How can a small protein pair with exposed strand edges, cover greasy side chains and accommodate the charges scattered among them? That is the problem posed by this site on a DUF6879 domain-containing protein from Streptomyces. All structures and binding effects here are predicted by computation, and none is measured.

The target sequence: MEPWTRLIRRVTGEGKTVRRVRVVTEPHTPYIQWEHTTTALDEEAGEEIRWLPRHRLPESITFPVGGNDWWLYDDRLLAVGHFGPDGRVLGSELIEDPDTVAECVRLRDLLWSAAIPHPEYKP

The starting binder, a 94-residue miniprotein and the first lead: MSPPEIFIVDSDEARPPLSPEKERRIRRLWRRARRALGFPPPDPDDDEDDEELLALIDEPPSSPEAQHRVRRLPYVYPLLRIERYRREEARRRR

This is the structural model for those sequences.
């Protein structure tokens, strides 16, 4: 079993929800095309996945952690991943600052509300 | 009060480049954190699938599938840390 799938099944089995918003530019790159074709598998593992085409983002939205690639855990901890220009993992930053976390909590609700559930997303 | 949740935002846009100093700092902290948590998980009998994932950490991804796996790696460590903390709190209350 893939390590990510095993971890997600465990977390959702313990009663947590896992929701994902993918912010993408249309037309899709080959990587995003691959993700789109495999998203149903991630949903079967327990993720709730929605898509947000970039042209639907309000221009006023500012991402407080320097981009659209972050995870929020239990309204308490942010993780920001960093990758090299070749896609290699550099690491992550952990952020517990309450004001930054609160900003991302508000942003989560906005993004989730604006995003299109995977079954309804027809790029 | 809220139910436990993991909320994920990912994107097809790259972040701005890090300064070389910040990049070295992040990589050093990441290697230290990875080593301390026993990535893969501490039970070696359960981590046979993780060997391929660990090999991807230090190399550029060569396919969309590899890129997909690599992009999740920086986030597994914080998840394991929070879950360990919660299990320890639950044990103390018994």
């Amino acid at each position: 079993m893939e390590p990510w799938t095993r971890l997600i099944r465990r977390v959702t089995g313990e009663g947590k929800t896992v929701r994902r918003v993918r912010v993408v530019t249309e037309p899709h790159t080959p990587y995003i095309q691959w993700e789109h074709t495999t998203t149903a598998l991630d949903e079967e593992a327990g993720e709730e996945i929605r898509w947000l085409p970039r042209h639907r983002l309000p221009e006023s939205i500012t991402f407080p952690v320097g981009g659209n690639d972050w995870w929020l855990y239990d309204d308490r901890l942010l993780a920001v991943g960093h990758f090299g220009p070749d896609g290699r993992v550099l690491g992550s930053e952990l952020i517990e600052d309450p004001d930054t976390v609160a900003e991302c909590v508000r942003l989560r609700d906005l993004l989730w509300s604006a995003a299109i559930p995977h079954p309804e997303y027809k790029p | 009060m809220s139910p436990p949740e993991i909320f994920i935002v990912d994107s097809d846009e790259a972040r701005p480049p890090l300064s070389p100093e910040k990049e070295r700092r992040i990589r050093r902290l990441w290697r230290r954190a990875r080593r301390a948590l026993g990535f893969p998980p501490p039970d070696p009998d359960d981590d046979e699938d993780d060997e391929e994932l660990l090999a991807l950490i230090d190399e550029p991804p060569s396919s969309p599938e590899a890129q997909h796996r690599v992009r999740r790696l920086p986030y597994v460590y914080p998840l394991l840390r929070i879950e360990r903390y919660r299990r320890e709190e639950a044990r103390r209350r018994r």

The binder slots its strand between two target strands and rests its first and third helices nearby. Residues are the binder's unless marked as the target's.

Briefly: I6V with W30F, and predicted binding? No effect. On the strand, valine keeps the backbone hydrogen bonds and the packing against target V18 and W71. In the first helix, the smaller ring at 30 leaves target L90 but stays on G91. Both replacements remain hydrophobic, which may explain the tie.

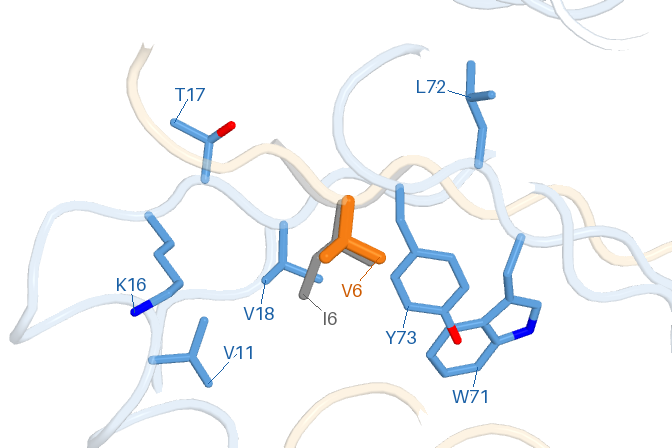
I6V beside target V18, W71 and Y73, with the old side chain gray, the new one orange and target residues blue. In every panel, a dashed line is a polar contact in that particular model; a bond that most other predictions lack is treated as absent in the text.

Is the W30F, L56S variant a weaker or stronger partner in the model? Apparently neither. F30 again gives up target L90, this time lying against V89 and G91. Position 56, in the second helix, has no lasting target contact either way.

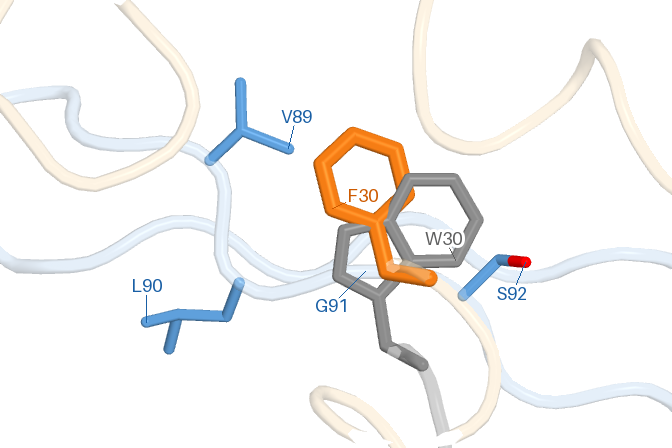
W30F near target V89, L90 and G91.

Can P4Y, L56S and H68F together out-bind the current lead? No, they are predicted to tie. Just before the strand, Y4 adds contact with target D74. In the third helix, F68 trades a hydrogen bond to target E35 for packing on Y31 and E35, still touching W34, perhaps an even exchange.

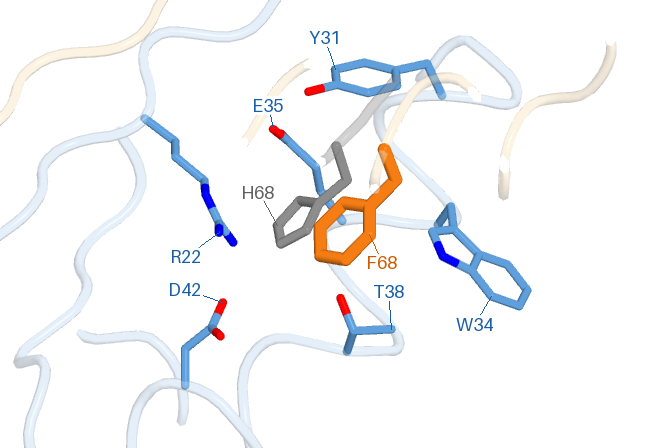
H68F among target Y31, W34 and E35.

What do D12K, E23K and L73N do to binding? They are predicted to weaken it, and no reliable pose emerges. D12, just past the strand, forms a salt bridge with target R54, which lysine would probably repel. But the other replacements also disturb contacts, E23 with target L90 and L73 with target V89, so the blame is unassigned.

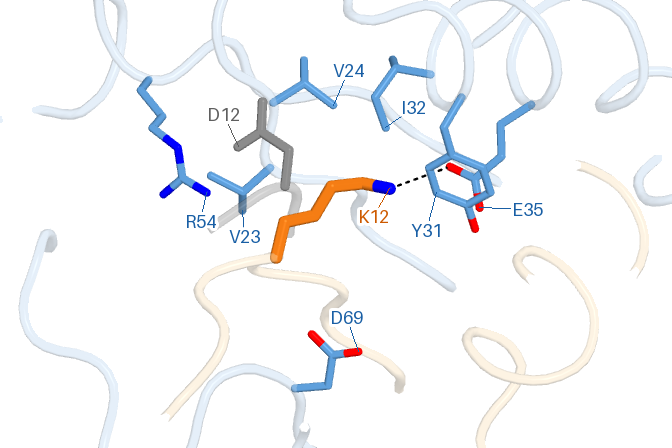
D12K near target V23, I32 and R54.

Briefly: R15E, E59L and E83D, and computed binding? No effect, although the pose shifts. In the loops, E15 gains a hydrogen bond to target H82, and L59 loses a glancing contact. The shorter D83, in the third helix, drops the salt bridge to target R10. Gains and losses may cancel.

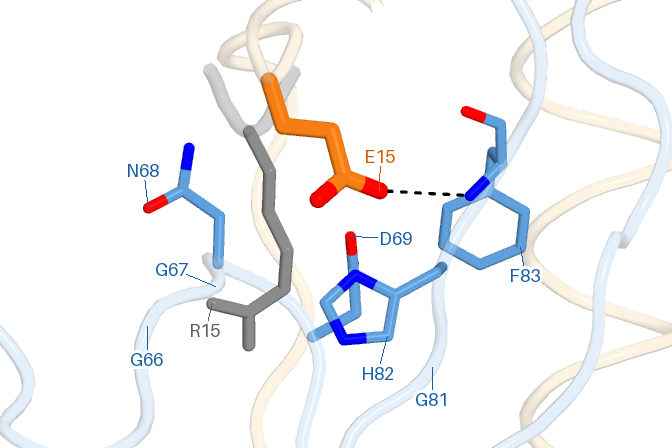
R15E near target G67, D69 and H82.

Is the I6V, I26H variant a weaker or stronger partner? Weaker, the prediction suggests, with no dependable pose. In the lead's first helix, I26 lies against target H82 and G91. Since I6V was tolerated earlier, the more polar histidine, or the pairing, is suspect.

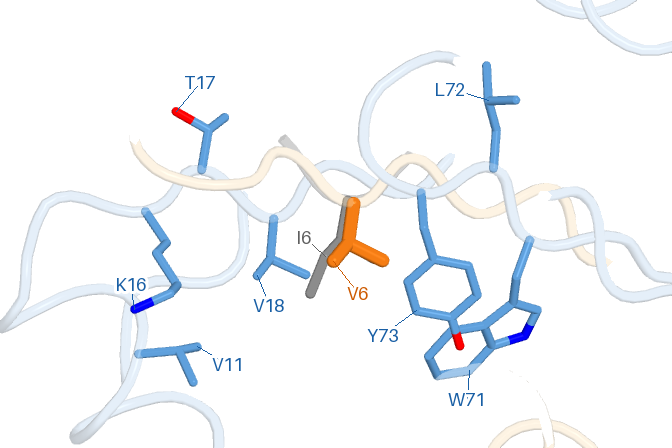
I6V beside target V18 and W71.

Can I26H, P74Y and P78I out-bind the current lead? Yes, by a large predicted margin, and this becomes the new lead. Y74 keeps packing on target F83 and V89 and hydrogen-bonds to the backbone of G91 and S92. I78 moves from target Y73, A79 and L94 onto W71, while H26 retains only target G91. Removing two prolines may let the third helix form better, though no replacement is isolated. Evidently H26 is acceptable in this company.

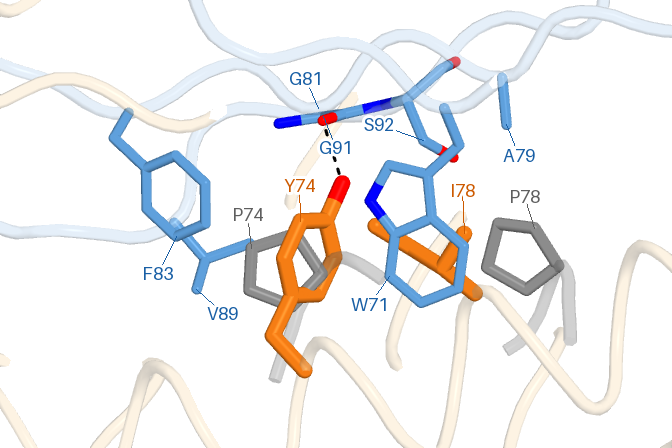
P74Y and P78I near target W71, F83 and S92, with the old binder laid onto the new pose.

What do H68F and L73F do to predicted binding? Nothing notable. F68 exchanges packing on target W34 and a hydrogen bond to E35 for packing on E35 and T38. Position 73 now makes no regular target contact, with either side chain.

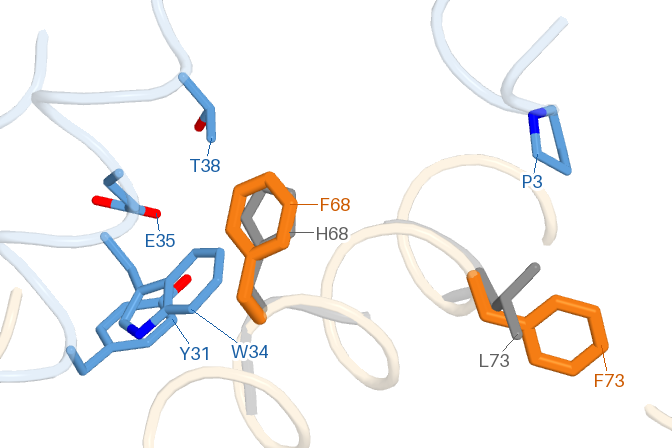
H68F and L73F with target W34, E35 and T38.

Briefly: I6T with Q67W, and modelled binding? The pair impairs it. T6 keeps its backbone pairing and touches target W71, but loses K16, V18 and Y73. W67, in the third helix, adds target D86. A small polar residue plausibly suits the greasy pocket at 6 poorly, though the tryptophan may contribute.

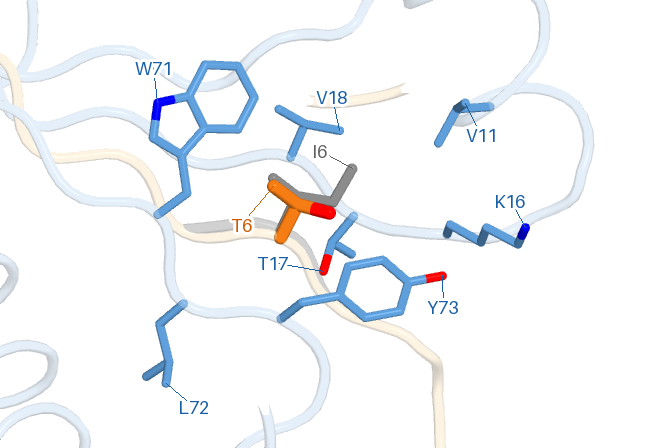
I6T among target V18, W71 and Y73.

Is the F7R, I8K variant a weaker or stronger partner? Far weaker, by prediction, and without a trustworthy pose. In mid-strand, F7 packs against target V21, W70 and W112, and I8 against target W4 and W71. The replacements would probably bury positive charges close to target R19, R20 and R108.

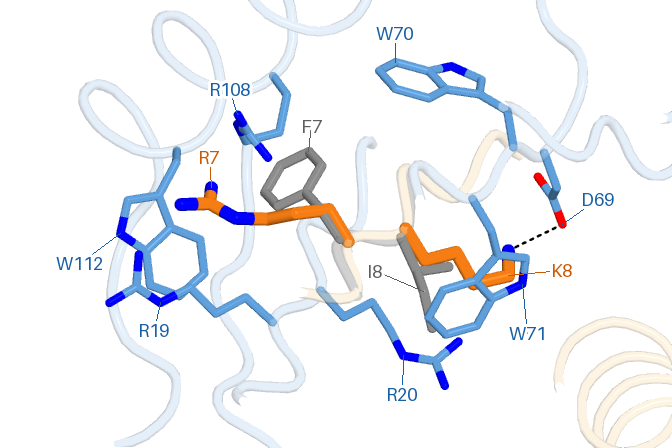
F7R and I8K near target R19, R20, W70 and W71.

Can P17Y with Q67L out-bind the current lead? No, the model has them level. Loop position 17 makes no sustained target contact before or after. L67 stays on target Y31 while leaving G87, seemingly a minor change.

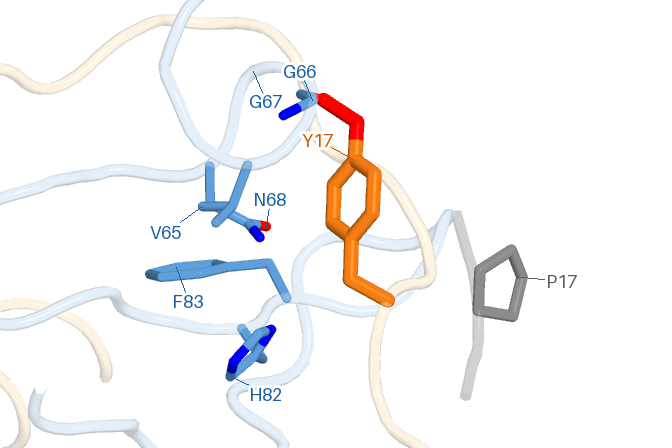
P17Y with target G66, H82 and F83, the old binder laid onto the new pose.

What do P4R and D10K do to binding? They weaken it greatly in the prediction. On the strand, D10 forms salt bridges with target R20 and R22. K10 loses both, pairing with target E35 instead, while R4 stops packing on target K16. Reversing a charge beside arginines is the likeliest cause, though it is not tested alone.

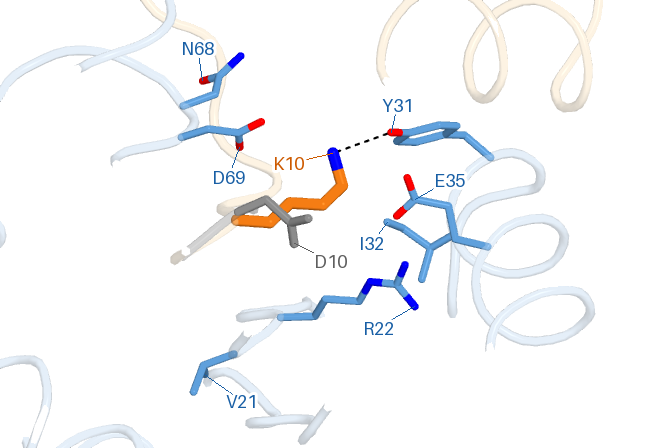
D10K near target R22, Y31 and E35.

Briefly: D49G with Q67L, and expected binding? No effect. Loop residue 49 has no stable target contact in this lead or the variant, and L67 covers target Y31 and G87 as glutamine does. Glutamine's amide seems dispensable here.

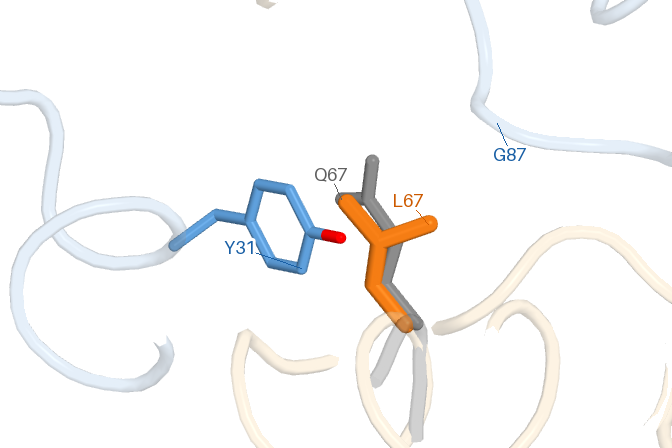
Q67L beside target Y31 and G87.

Is the I78L, E83Q variant a weaker or stronger partner? Weaker, it appears from the model. L78 keeps target W71 and adds A79, while neutral Q83 loses the salt bridge to target R10. That bridge also vanished in the tied E83D round, so its loss is an uncertain explanation. Leucine's shape may matter too.

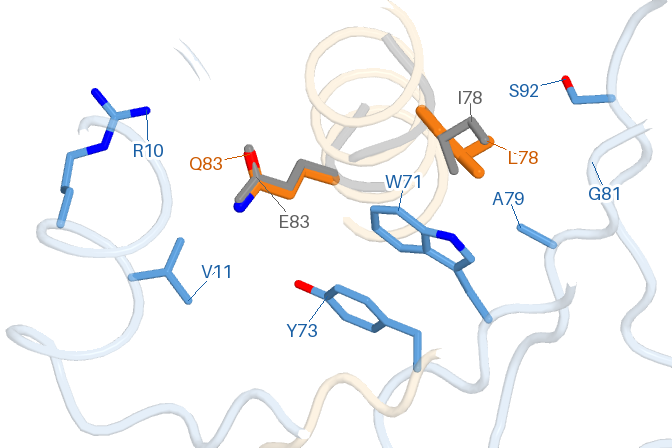
I78L and E83Q near target R10, W71 and A79.

Can F7I, D10Q and P60Q out-bind the current lead? No, they are predicted to fall short. I7 loses target V21 and W70, Q10 turns the salt bridges to target R20 and R22 into hydrogen bonds, and Q60, in a loop, leaves target R88. Lost aromatic bulk and lost charge are both plausible causes.

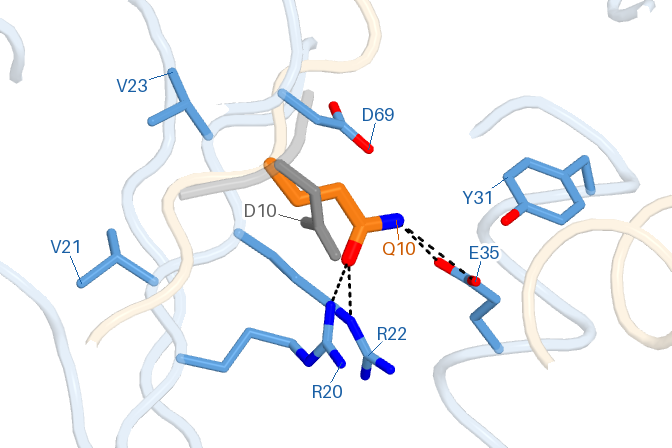
D10Q beside target R20, R22 and E35.

What do V9L and R15F do to computed binding? It holds steady. On the strand, L9 adds target V21 and F63 to W70 and L111. F15 gives up hydrogen bonds to target G66 and H82, but gains packing on V80 and a backbone bond to F83. The extra packing brings no net benefit.

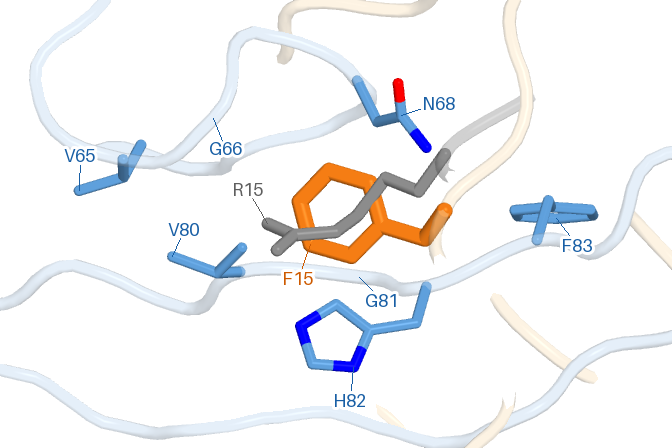
R15F near target G66, V80 and H82.

Briefly: D10E with L29T, and predicted binding? The pair improves it and becomes the current lead. E10 preserves the salt bridges to target R20 and R22, despite also lying near the acidic E35 and D69. Position 29, in the first helix, has no persistent target contact. Glutamate's longer reach may help, but the contacts do not clearly explain the gain.

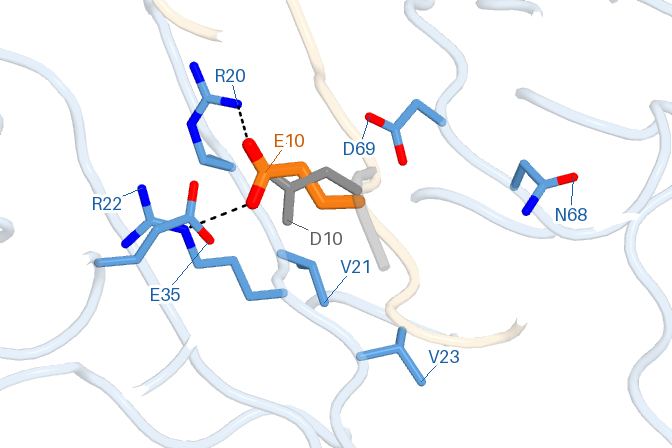
D10E among target R20, R22, E35 and D69.

Is the V9I, I78V variant a weaker or stronger partner? Stronger, the model indicates, and both replacements are carried forward. I9 keeps target W70 and L111 and trades F63 for V21 and V23, while V78 still touches target W71. Isoleucine adds bulk while keeping the β-branching that strands favor, which may help, though the credit belongs to the pair.

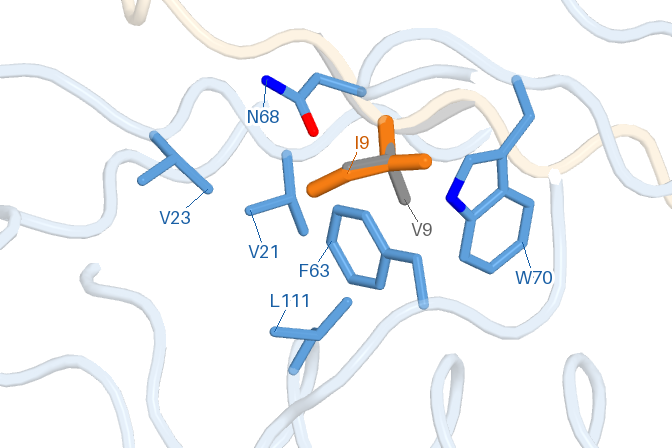
V9I among target V21, V23, W70 and L111.

Can I8A with I57F out-bind the current lead? No, it falls far short in the prediction. A8 keeps its backbone bonds but no longer reaches target W4, while position 57, in the second helix, stays on target V89. A cavity at 8 is the likelier cause, although the larger F57 could also interfere.

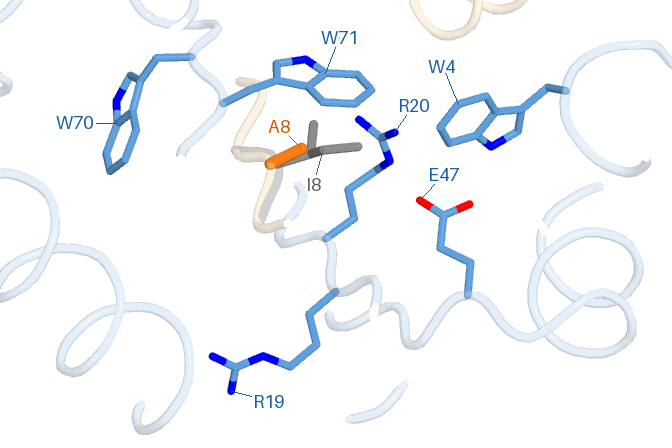
I8A near target W4, R20 and W71.

The best design overall carries V9I, D10E, I26H, L29T, P74Y and a valine in place of P78. It is predicted to bind far better than the start, with a confidently modelled interface.

Its sequence: MSPPEIFIIESDEARPPLSPEKERRHRRTWRRARRALGFPPPDPDDDEDDEELLALIDEPPSSPEAQHRVRRLYYVYVLLRIERYRREEARRRR

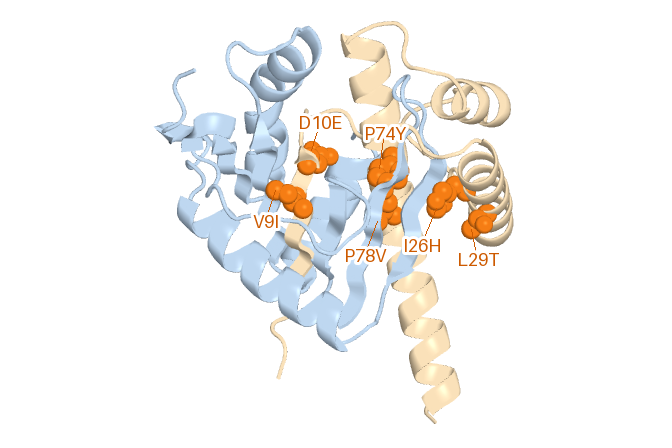
The whole final complex, with the target pale blue, the binder pale orange and side chains that differ from the start as orange spheres.

So what does this target want? The predictions favor a strand bonded along both edges, to target T17–V23 and W70–D74, with a hydrophobic middle: isoleucine at 6, 8 and 9 and phenylalanine at 7, covering target W4, V21, W70 and W71. They favor acids after it, glutamate at 10 for target R20 and R22 and aspartate at 12 for target R54. In the third helix, they favor replacing the prolines with tyrosine at 74, against target F83 and V89, and a β-branched residue at 78, against target W71.

Positions 15, 30 and 68 appear more forgiving. The changes to avoid are positive charges at 7, 8, 10 or 12, a neutral residue at 10, a polar one at 6, and smaller side chains at 7 or 8. Because every round combines replacements, each of these preferences remains an inference.